# Nanobody mutations at the surface of ribonuclease VapC

The starting design is a 113-residue nanobody that the modelling cannot place reliably on its target, the bacterial ribonuclease VapC. All structures and effects on binding described here come from computation, not experiment.

Target sequence: MAIIADAGGVYGLLNRRDSAHAKLRAAVEQARDRIVIPAPVLGEIDYLLRARIGTQALLRFLSDVQIGAFNVEPLTTNDLERCSALMAKYSNLDLGLNNASVVAIAERLHSRRILTVDERDFRAVVPSSGKPFRLLPADDSPG

Starting nanobody: QVQLQESGGGLVQPGGSLRLSCAASGTTVRIYIMGWYRQAPGKERELVASIFWDGSTKYAESVEGRFTISRDNVKNTLYLQMNSLKPEDTAMYYCRDVFLYSWGQGTQVTVSS

The two are predicted to dock like this:
Amino acid sequence: MAIIADAGGVYGLLNRRDSAHAKLRAAVEQARDRIVIPAPVLGEIDYLLRARIGTQALLRFLSDVQIGAFNVEPLTTNDLERCSALMAKYSNLDLGLNNASVVAIAERLHSRRILTVDERDFRAVVPSSGKPFRLLPADDSPG
Amino acid sequence: QVQLQESGGGLVQPGGSLRLSCAASGTTVRIYIMGWYRQAPGKERELVASIFWDGSTKYAESVEGRFTISRDNVKNTLYLQMNSLKPEDTAMYYCRDVFLYSWGQGTQVTVSS
């Protein structure tokens, strides 16, 4: 079962100084599956890495994508339709395209595992399966 | 807390073989995605080979068929078997966990007659 990542999850995984880094790394190592990034999330990753660490961190991230450490998943037209429905249904969360795309991709890939440090949106959203997401690292208990 | 130590480099003639080792140390070392990189003088570091959590591997085209990456989870050691070495394989070789930003000292491989 793939791990679908938002920008905060990727950023914390790549920033050793981030307070969530150790837990994020442990969760990924224990899950032992591919990390999937919805394509719209790349813009936010770009911003976070360049603004908070520097351009070399972004170049390193892109190299990591090339070797397969992260898989970038494009959105289909059907995914965008699902994103629109999610954003309308959860308008009280001000759910944006990035988080909506994480949900849509998780549903399409039949995964309930989300790599994130922002639990609010993903706790509130009920996937089409009816089963709640498992949020990594929060729902993991690494030692 | 995770430390990686490269060894096994040396001087070898063209066509020869070397086996590089990367010993991992720390209290909770795990191999998620690891790789060997190399850097020749005046060039950028490049990925040579990688091994994934499921044991699958990828190689740079320049070394495919000649190099083999492997691991021993009991010894926490990553290996690079290098066969049919060529002068263009001369470089400093580094092992790396995909999530570490820092580099170790590396191990020098020199292929020369």
């Amino acid at each position: 079962m793939a791990i679908i990542a938002d920008a905060g999850g990727v950023y914390g995984l790549l920033n050793r100084r981030d307070s969530a880094h150790a837990k994020l790394r442990a969760a990924v190592e224990q899950a032992r599956d591919r990390i999937v990034i919805p394509a719209p999330v790349l813009g936010e990753i770009d911003y976070l890495l360049r603004a908070r660490i520097g351009t070399q961190a972004l170049l390193r991230f892109l190299s990591d994508v090339q070797i397969g450490a992260f898989n970038v998943e494009p959105l289909t037209t059907n995914d965008l339709e699902r994103c629109s429905a999610l954003m309308a249904k959860y308008s009280n969360l001000d759910l944006g395209l990035n988080n909506a795309s994480v949900v849509a991709i998780a549903e399409r890939l039949h995964s309930r595992r989300i790599l994130t440090v922002d639990e609010r949106d993903f706790r509130a959203v009920v996937p089409s399966s009816g089963k709640p997401f498992r949020l990594l690292p929060a729902d993991d208990s690494p030692g | 807390q995770v430390q990686l130590q490269e060894s096994g480099g040396g001087l070898v003639q063209p066509g020869g073989s070397l086996r590089l080792s990367c010993a991992a140390s720390g209290t909770t070392v795990r191999i998620y995605i690891m790789g060997w990189y190399r850097q020749a003088p005046g060039k950028e570091r490049e990925l040579v080979a990688s091994i994934f959590w499921d044991g699958s591997t990828k190689y740079a085209e320049s070394v495919e068929g000649r190099f083999t990456i492997s691991r021993d989870n009991v010894k926490n050691t990553l290996y690079l078997q290098m066969n049919s070495l060529k002068p263009e394989d001369t470089a400093m070789y580094y092992c790396r966990d995909v999530f570490l930003y820092s580099w170790g000292q590396g191990t020098q491989v020199t292929v020369s007659s």

Residues are numbered sequentially along each chain, not by an antibody scheme. Each trial is compared with the baseline, the best design up to that point.

## Tyr101→Ser

Introducing Tyr101→Ser into the binder's CDR3 decreases its predicted affinity. Serine keeps a hydroxyl but gives up the aromatic ring. Neither design has a dependable pose, so no particular contact can be blamed.

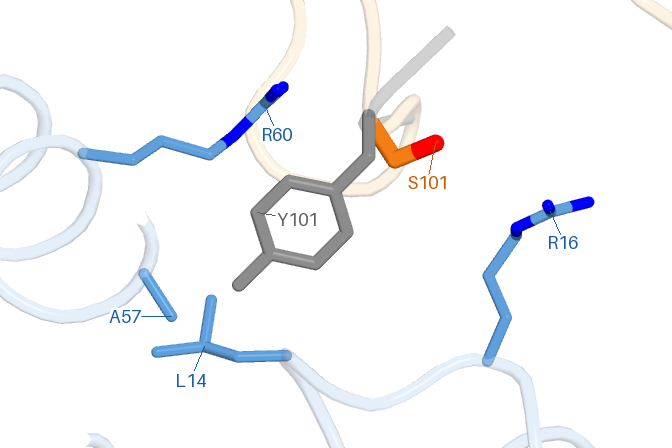
Tyr101→Ser is shown with target Leu14, Arg16, Ala57 and Arg60, with the old side chain gray, the new one orange and target residues blue. Dashes in these pictures mark polar contacts in a single prediction; a bond that most other predictions lack is treated as absent in the text.

## Phe52→Glu

The predicted outcome of Phe52→Glu in CDR2 is a loss of binding. An acid replaces a hydrophobic ring, and the binder's placement remains uncertain.

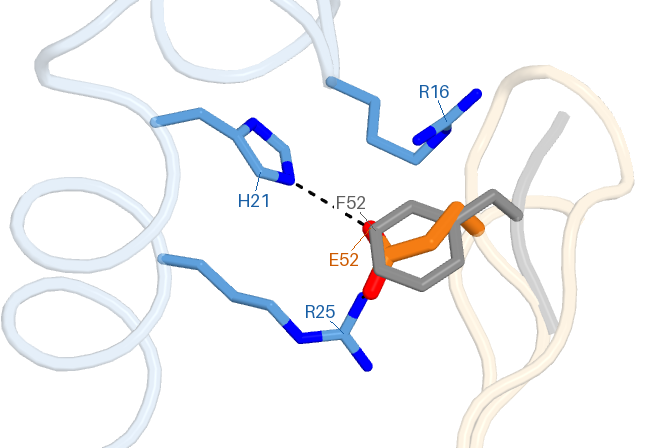
Phe52→Glu is shown with target Arg16, His21 and Arg25, the old binder laid onto the new pose.

## Phe99→Met

For the Phe99→Met variant in CDR3, the computed affinity declines. Methionine is also nonpolar but is more flexible. Without a settled pose, the cause stays open.

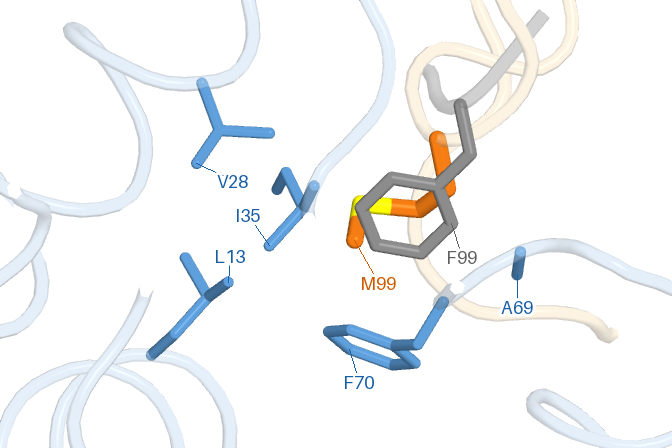
Phe99→Met is shown with target Leu13, Val28, Ile35, Ala69 and Phe70, the old binder laid onto the new pose.

## Arg96→Ala

Introducing Arg96→Ala into CDR3 lowers the predicted affinity. The mutation removes a long, positively charged side chain, and neither version docks convincingly.

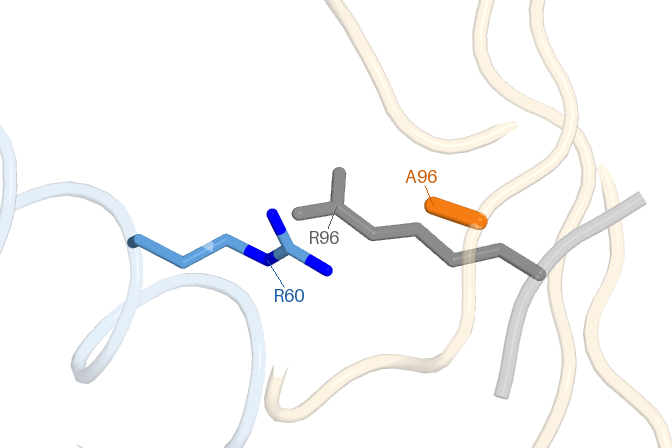
Arg96→Ala is shown with target Arg60.

## Tyr101→Glu

The modelled outcome of Tyr101→Glu is a loss of binding, again with no reliable pose. Both serine and glutamate fare worse than tyrosine at this CDR3 position, which may reflect a preference for the ring.

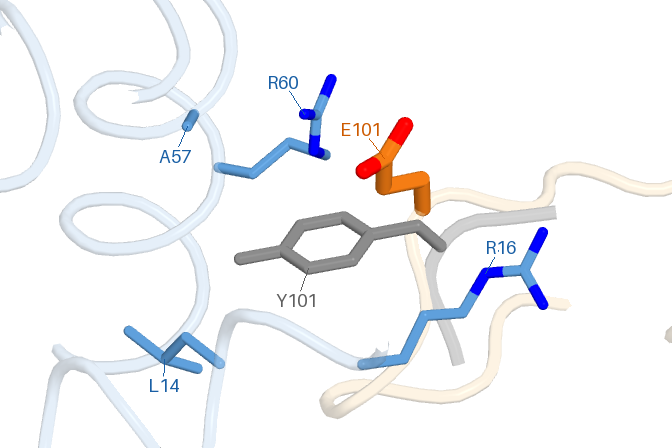
Tyr101→Glu is shown with target Leu14, Arg16, Ala57 and Arg60.

## Trp53→Glu

For the Trp53→Glu variant in CDR2, the predicted affinity declines. A broad indole gives way to a smaller, charged group, but the interface is too uncertain to interpret.

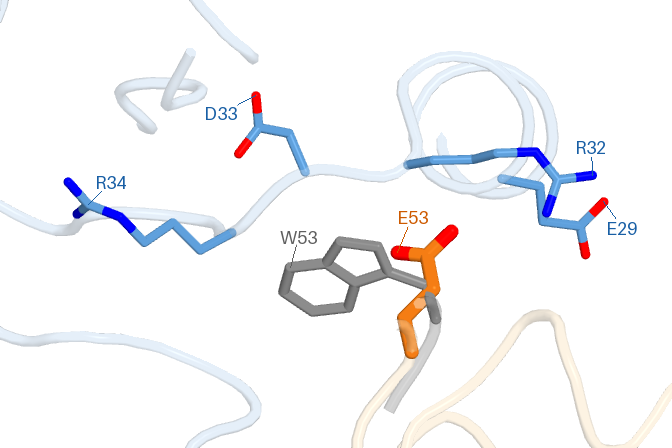
Trp53→Glu is shown with target Glu29, Arg32, Asp33 and Arg34.

## Arg30→Asn

Introducing Arg30→Asn into CDR1 increases the predicted affinity. The binder now takes a defined pose, in which Asn30 grazes target Glu29 and Arg32, where a helix runs into a loop. Such light contact hardly explains the gain. One possibility is that a short, neutral amide avoids crowding or repulsion next to target Arg32. This variant becomes the baseline.

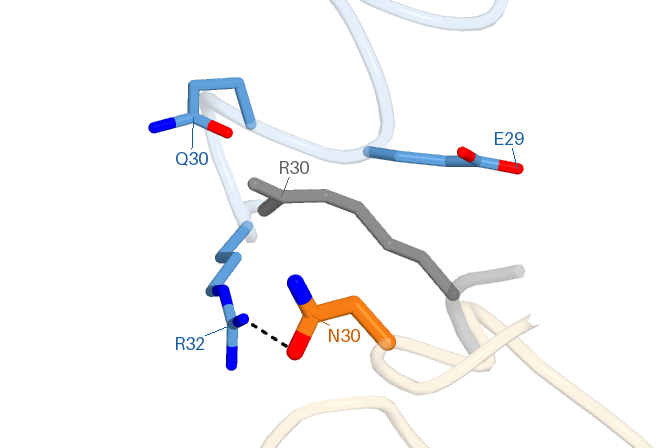
Arg30→Asn is shown with target Glu29, Gln30 and Arg32.

## Trp53→Asn

The predicted outcome of Trp53→Asn is a large loss of binding. In the baseline, this CDR2 tryptophan lies against the target loop of Arg32, Asp33 and Arg34 and hydrogen-bonds to the Arg32 backbone. With asparagine, the pose is no longer reliable. An indole can cover the aliphatic parts of charged side chains, and the small amide probably offers too little surface.

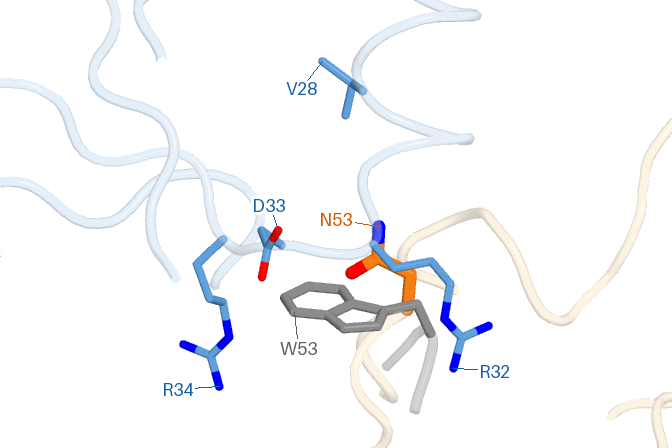
Trp53→Asn is shown with target Val28, Arg32, Asp33 and Arg34.

## Ile33→Arg

For the Ile33→Arg variant in CDR1, the computed affinity declines sharply. Binder Ile33 rests against the nonpolar Ile67 and Ala69 of the target, whereas the variant cannot be placed with confidence. A long, charged side chain is probably hard to bury against this patch.

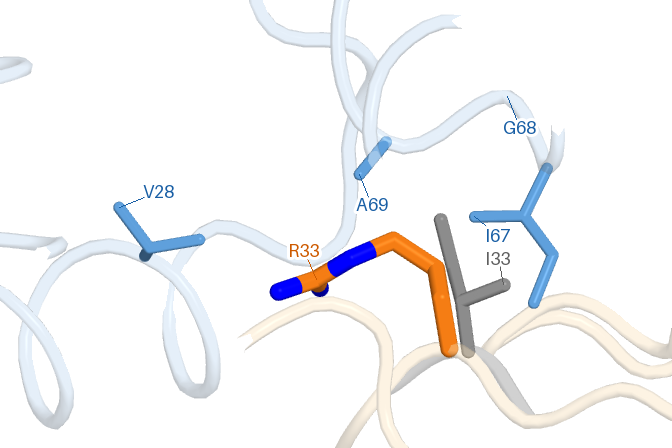
Ile33→Arg is shown with target Val28, Ile67, Gly68 and Ala69, the variant laid onto the earlier pose.

## Phe52→Val

Introducing Phe52→Val into CDR2 decreases the predicted affinity. The phenylalanine lies against target Gly68, which valine only brushes. Glycine leaves the backbone exposed, and a flat ring likely covers it better.

Elsewhere, binder Lys58 gains a hydrogen bond to the target Gln66 backbone, and binder Val98 shifts from target Ile67 to Asp64. Binder Trp53 loses its hydrogen bond to the target Arg32 backbone.

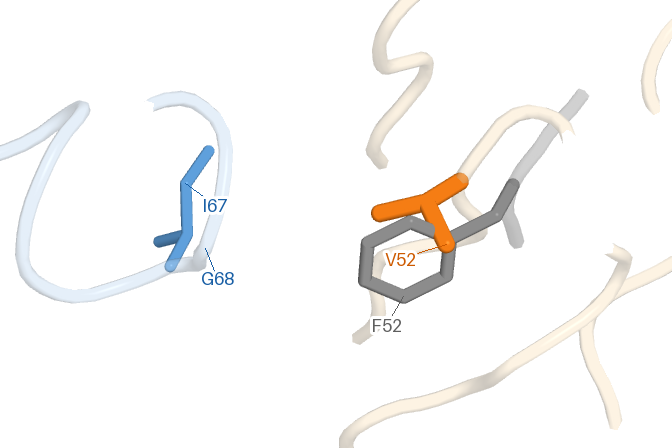
Phe52→Val is shown with target Ile67 and Gly68.

## Ile33→Val

The predicted outcome of Ile33→Val is a gain in binding. Shorter by one carbon, the CDR1 side chain keeps its contact with target Ala69 and releases Ile67. Binder Val98 again moves from target Ile67 to Asp64, and binder Trp53 loses its hydrogen bond to the target Arg32 backbone.

These contacts do not readily explain an improvement, though a smaller nonpolar group may sit more comfortably here. The baseline now carries Arg30→Asn/Ile33→Val.

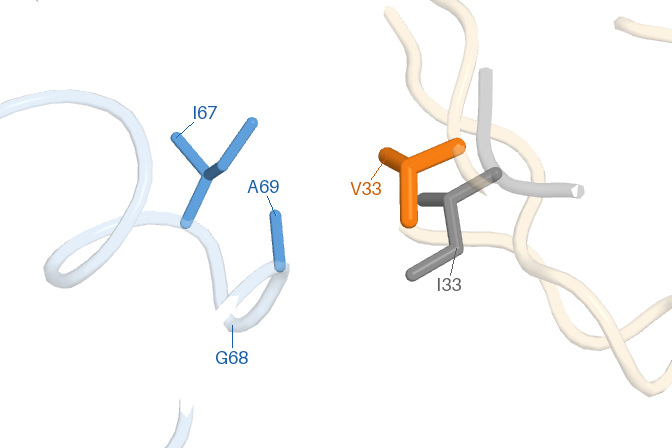
Ile33→Val is shown with target Ile67, Gly68 and Ala69.

## Val33→Asn

For the Val33→Asn variant, the predicted affinity falls steeply. The nonpolar contact with target Ala69 gives way to an uncertain pose. Asparagine is close to valine in size, so polarity is the likelier problem. Together with the arginine result, this suggests that the site suits a compact hydrophobic residue.

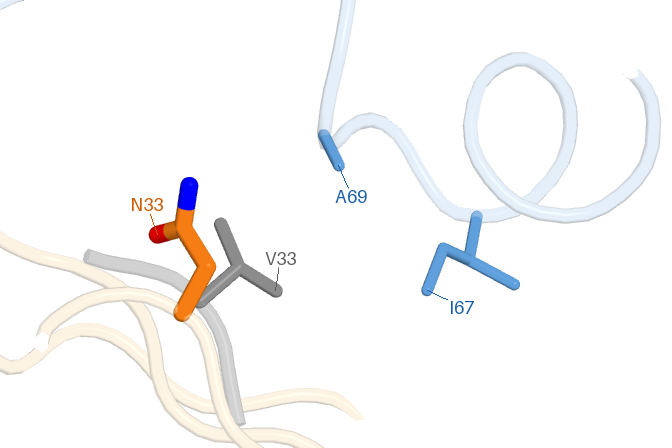
Val33→Asn is shown with target Ile67 and Ala69, the variant laid onto the earlier pose.

## Phe52→Leu

Introducing Phe52→Leu lowers the modelled affinity. In this baseline the CDR2 ring contacts target Ile67 and Gly68, while leucine keeps only Gly68. Binder Val33 and Ser50 pick up target Ile67, and binder Lys58 hydrogen-bonds to the target Gln66 backbone. However, binder Tyr32 loses its hydrogen bond to the target Ile35 backbone, and binder Val98 leaves target Asp64.

Glutamate, valine and leucine all fall short at position 52, suggesting that aromatic shape matters as well as hydrophobicity.

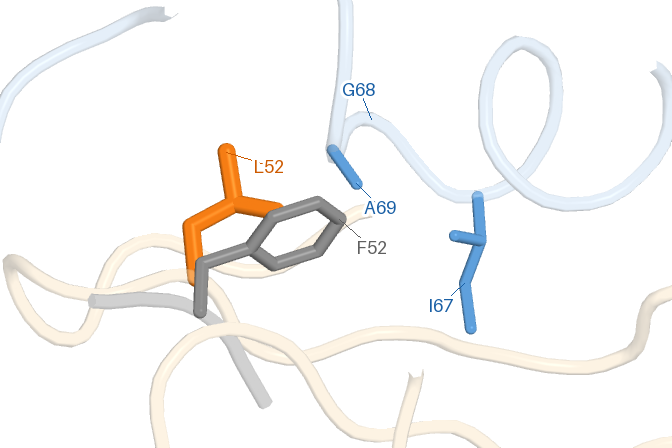
Phe52→Leu is shown with target Ile67, Gly68 and Ala69.

## Tyr32→Trp

The predicted outcome of Tyr32→Trp in CDR1 is no real change in binding. The tyrosine contacts target Val28 and Ile35 and hydrogen-bonds to the backbones of Asp33 and Ile35. Tryptophan extends the packing to target Ala69 and Phe70 but keeps only the Asp33 hydrogen bond.

Binder Val33 and Leu47 gain contacts with target Ile67 and Gln66, respectively, and binder Tyr37 hydrogen-bonds to the target Ser63 backbone. The salt bridge from binder Asp97 to target Arg25 disappears. Added packing appears to offset lost polar contacts, and the baseline keeps tyrosine.

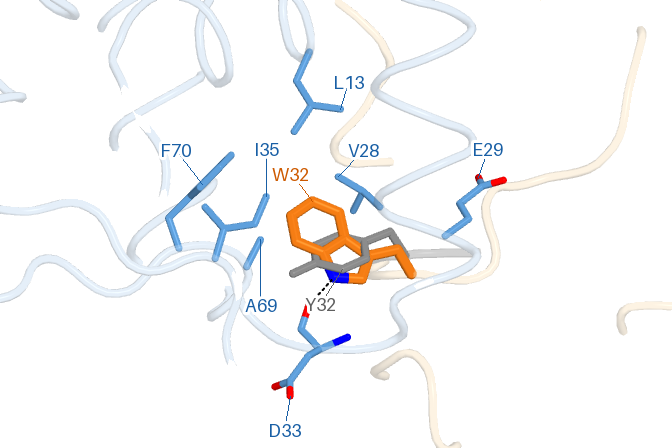
Tyr32→Trp is shown with target Val28, Asp33, Ile35, Ala69 and Phe70.

## Val29→Asn

For the Val29→Asn variant in CDR1, the predicted affinity improves. Neither side chain makes a persistent contact with the target. New contacts appear elsewhere, between binder Val2 and target Arg25 and between binder Tyr101 and target Gln56. The effect is presumably indirect, perhaps through the shape of CDR1. The baseline becomes Val29→Asn/Arg30→Asn/Ile33→Val.

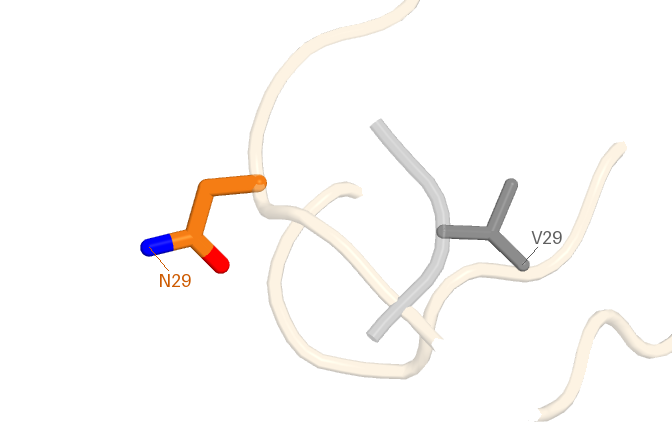
Val29→Asn is shown with the old binder laid onto the new pose and no target residue close enough to draw.

## Leu100→Ile

Introducing Leu100→Ile into CDR3 decreases the predicted affinity. The leucine only skims target Arg16 and Arg25, while the isoleucine instead hydrogen-bonds through its own backbone to target Arg60. The contacts do not account for the loss, although branching nearer the backbone could constrain the loop. Leucine is retained.

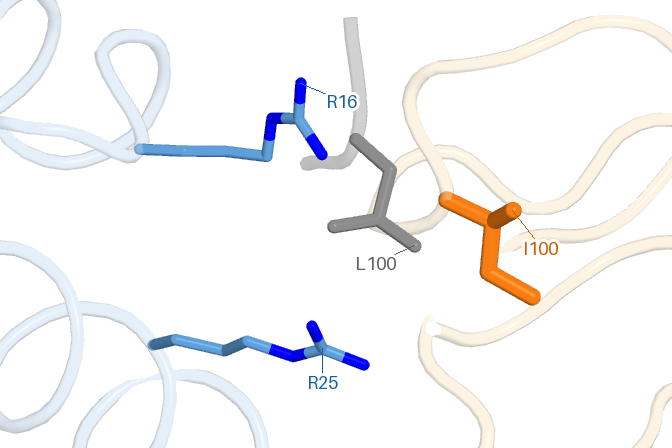
Leu100→Ile is shown with target Arg16 and Arg25.

## Trp53→Asn on the Val29→Asn/Arg30→Asn/Ile33→Val baseline

The computed outcome of Trp53→Asn is again a large loss of binding. The tryptophan covers target Arg32, Asp33 and Arg34, with its own backbone hydrogen-bonded to Arg32. Asparagine keeps packing only against Arg32 and hydrogen-bonds to the target Glu29 backbone.

Binder Phe52 and Ser56 now reach target Arg34, and binder Lys58 hydrogen-bonds to the target Gln66 backbone. Binder Val2 leaves target Arg25, while binder Asn30 and Asp97 withdraw from target Glu29, the latter relieving a like-charge pairing. New hydrogen bonds apparently cannot replace the indole's broad coverage.

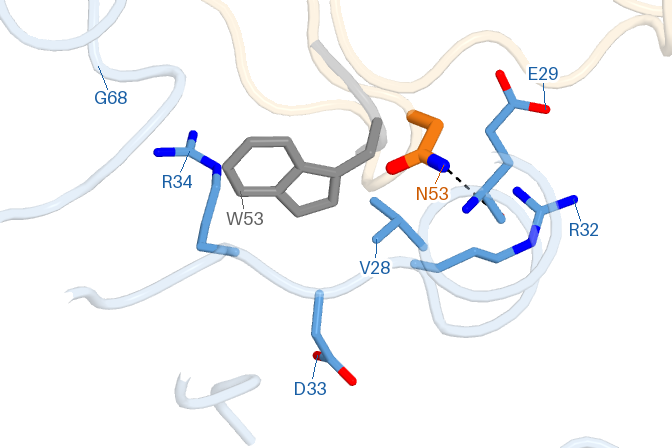
Trp53→Asn is shown with target Val28, Glu29, Arg32, Asp33, Arg34 and Gly68.

## The resulting design

The best design overall carries Val29→Asn/Arg30→Asn/Ile33→Val, all in CDR1. Its predicted binding is far better than that of the start, and its interface is modelled with confidence.

Final nanobody: QVQLQESGGGLVQPGGSLRLSCAASGTTNNIYVMGWYRQAPGKERELVASIFWDGSTKYAESVEGRFTISRDNVKNTLYLQMNSLKPEDTAMYYCRDVFLYSWGQGTQVTVSS

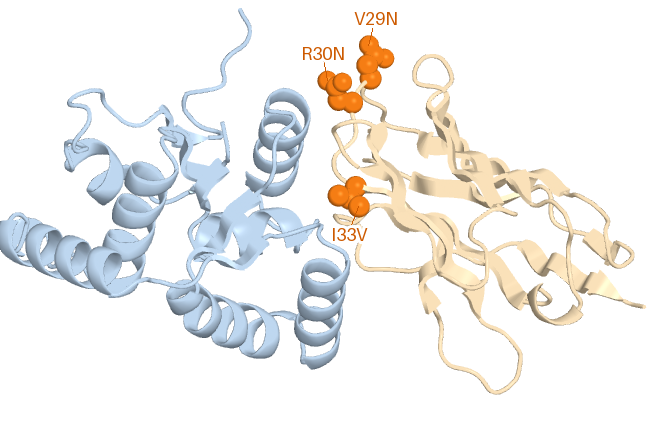
The final complex is shown with the target pale blue, the binder pale orange and the side chains that differ from the start as orange spheres.

## What the predictions favor against VapC

The predictions favor aromatic side chains at the heart of the interface. Binder Trp53 spans the target loop from Arg32 to Arg34, and binder Phe52 covers target Gly68. Binder Tyr32 contacts target Val28, Ile35 and Ala69 and hydrogen-bonds to the backbones of the last two, with tryptophan a roughly equal alternative. Binder Phe99 meets the hydrophobic Leu13, Val28 and Phe70 of the target, along with Arg25, and binder Tyr101 lies against target Gln56 and Ala57. Replacements at positions 99 and 101 fare worse, though they were tried only without a reliable pose.

In CDR1, the predictions favor a small nonpolar residue at binder position 33, facing target Ala69. They also favor a neutral asparagine at position 30, which in the final model contacts target Glu29 and hydrogen-bonds to Arg32. Asparagine at position 29 appears to help indirectly.

Binder Arg96 and Asp97 form salt bridges with target Asp64 and Arg25, respectively, although each also sits near a like charge, target Arg60 and Glu29. Binder Val2, Leu47 and Val98 add packing against target Arg25, Ile67 and Asp64, but were never varied.

The predictions disfavor polar or charged residues at binder position 33, replacing the rings at 52 and 53 with smaller side chains, removing Arg96, and isoleucine at 100. Extra hydrogen bonds are not expected to make up for lost aromatic packing.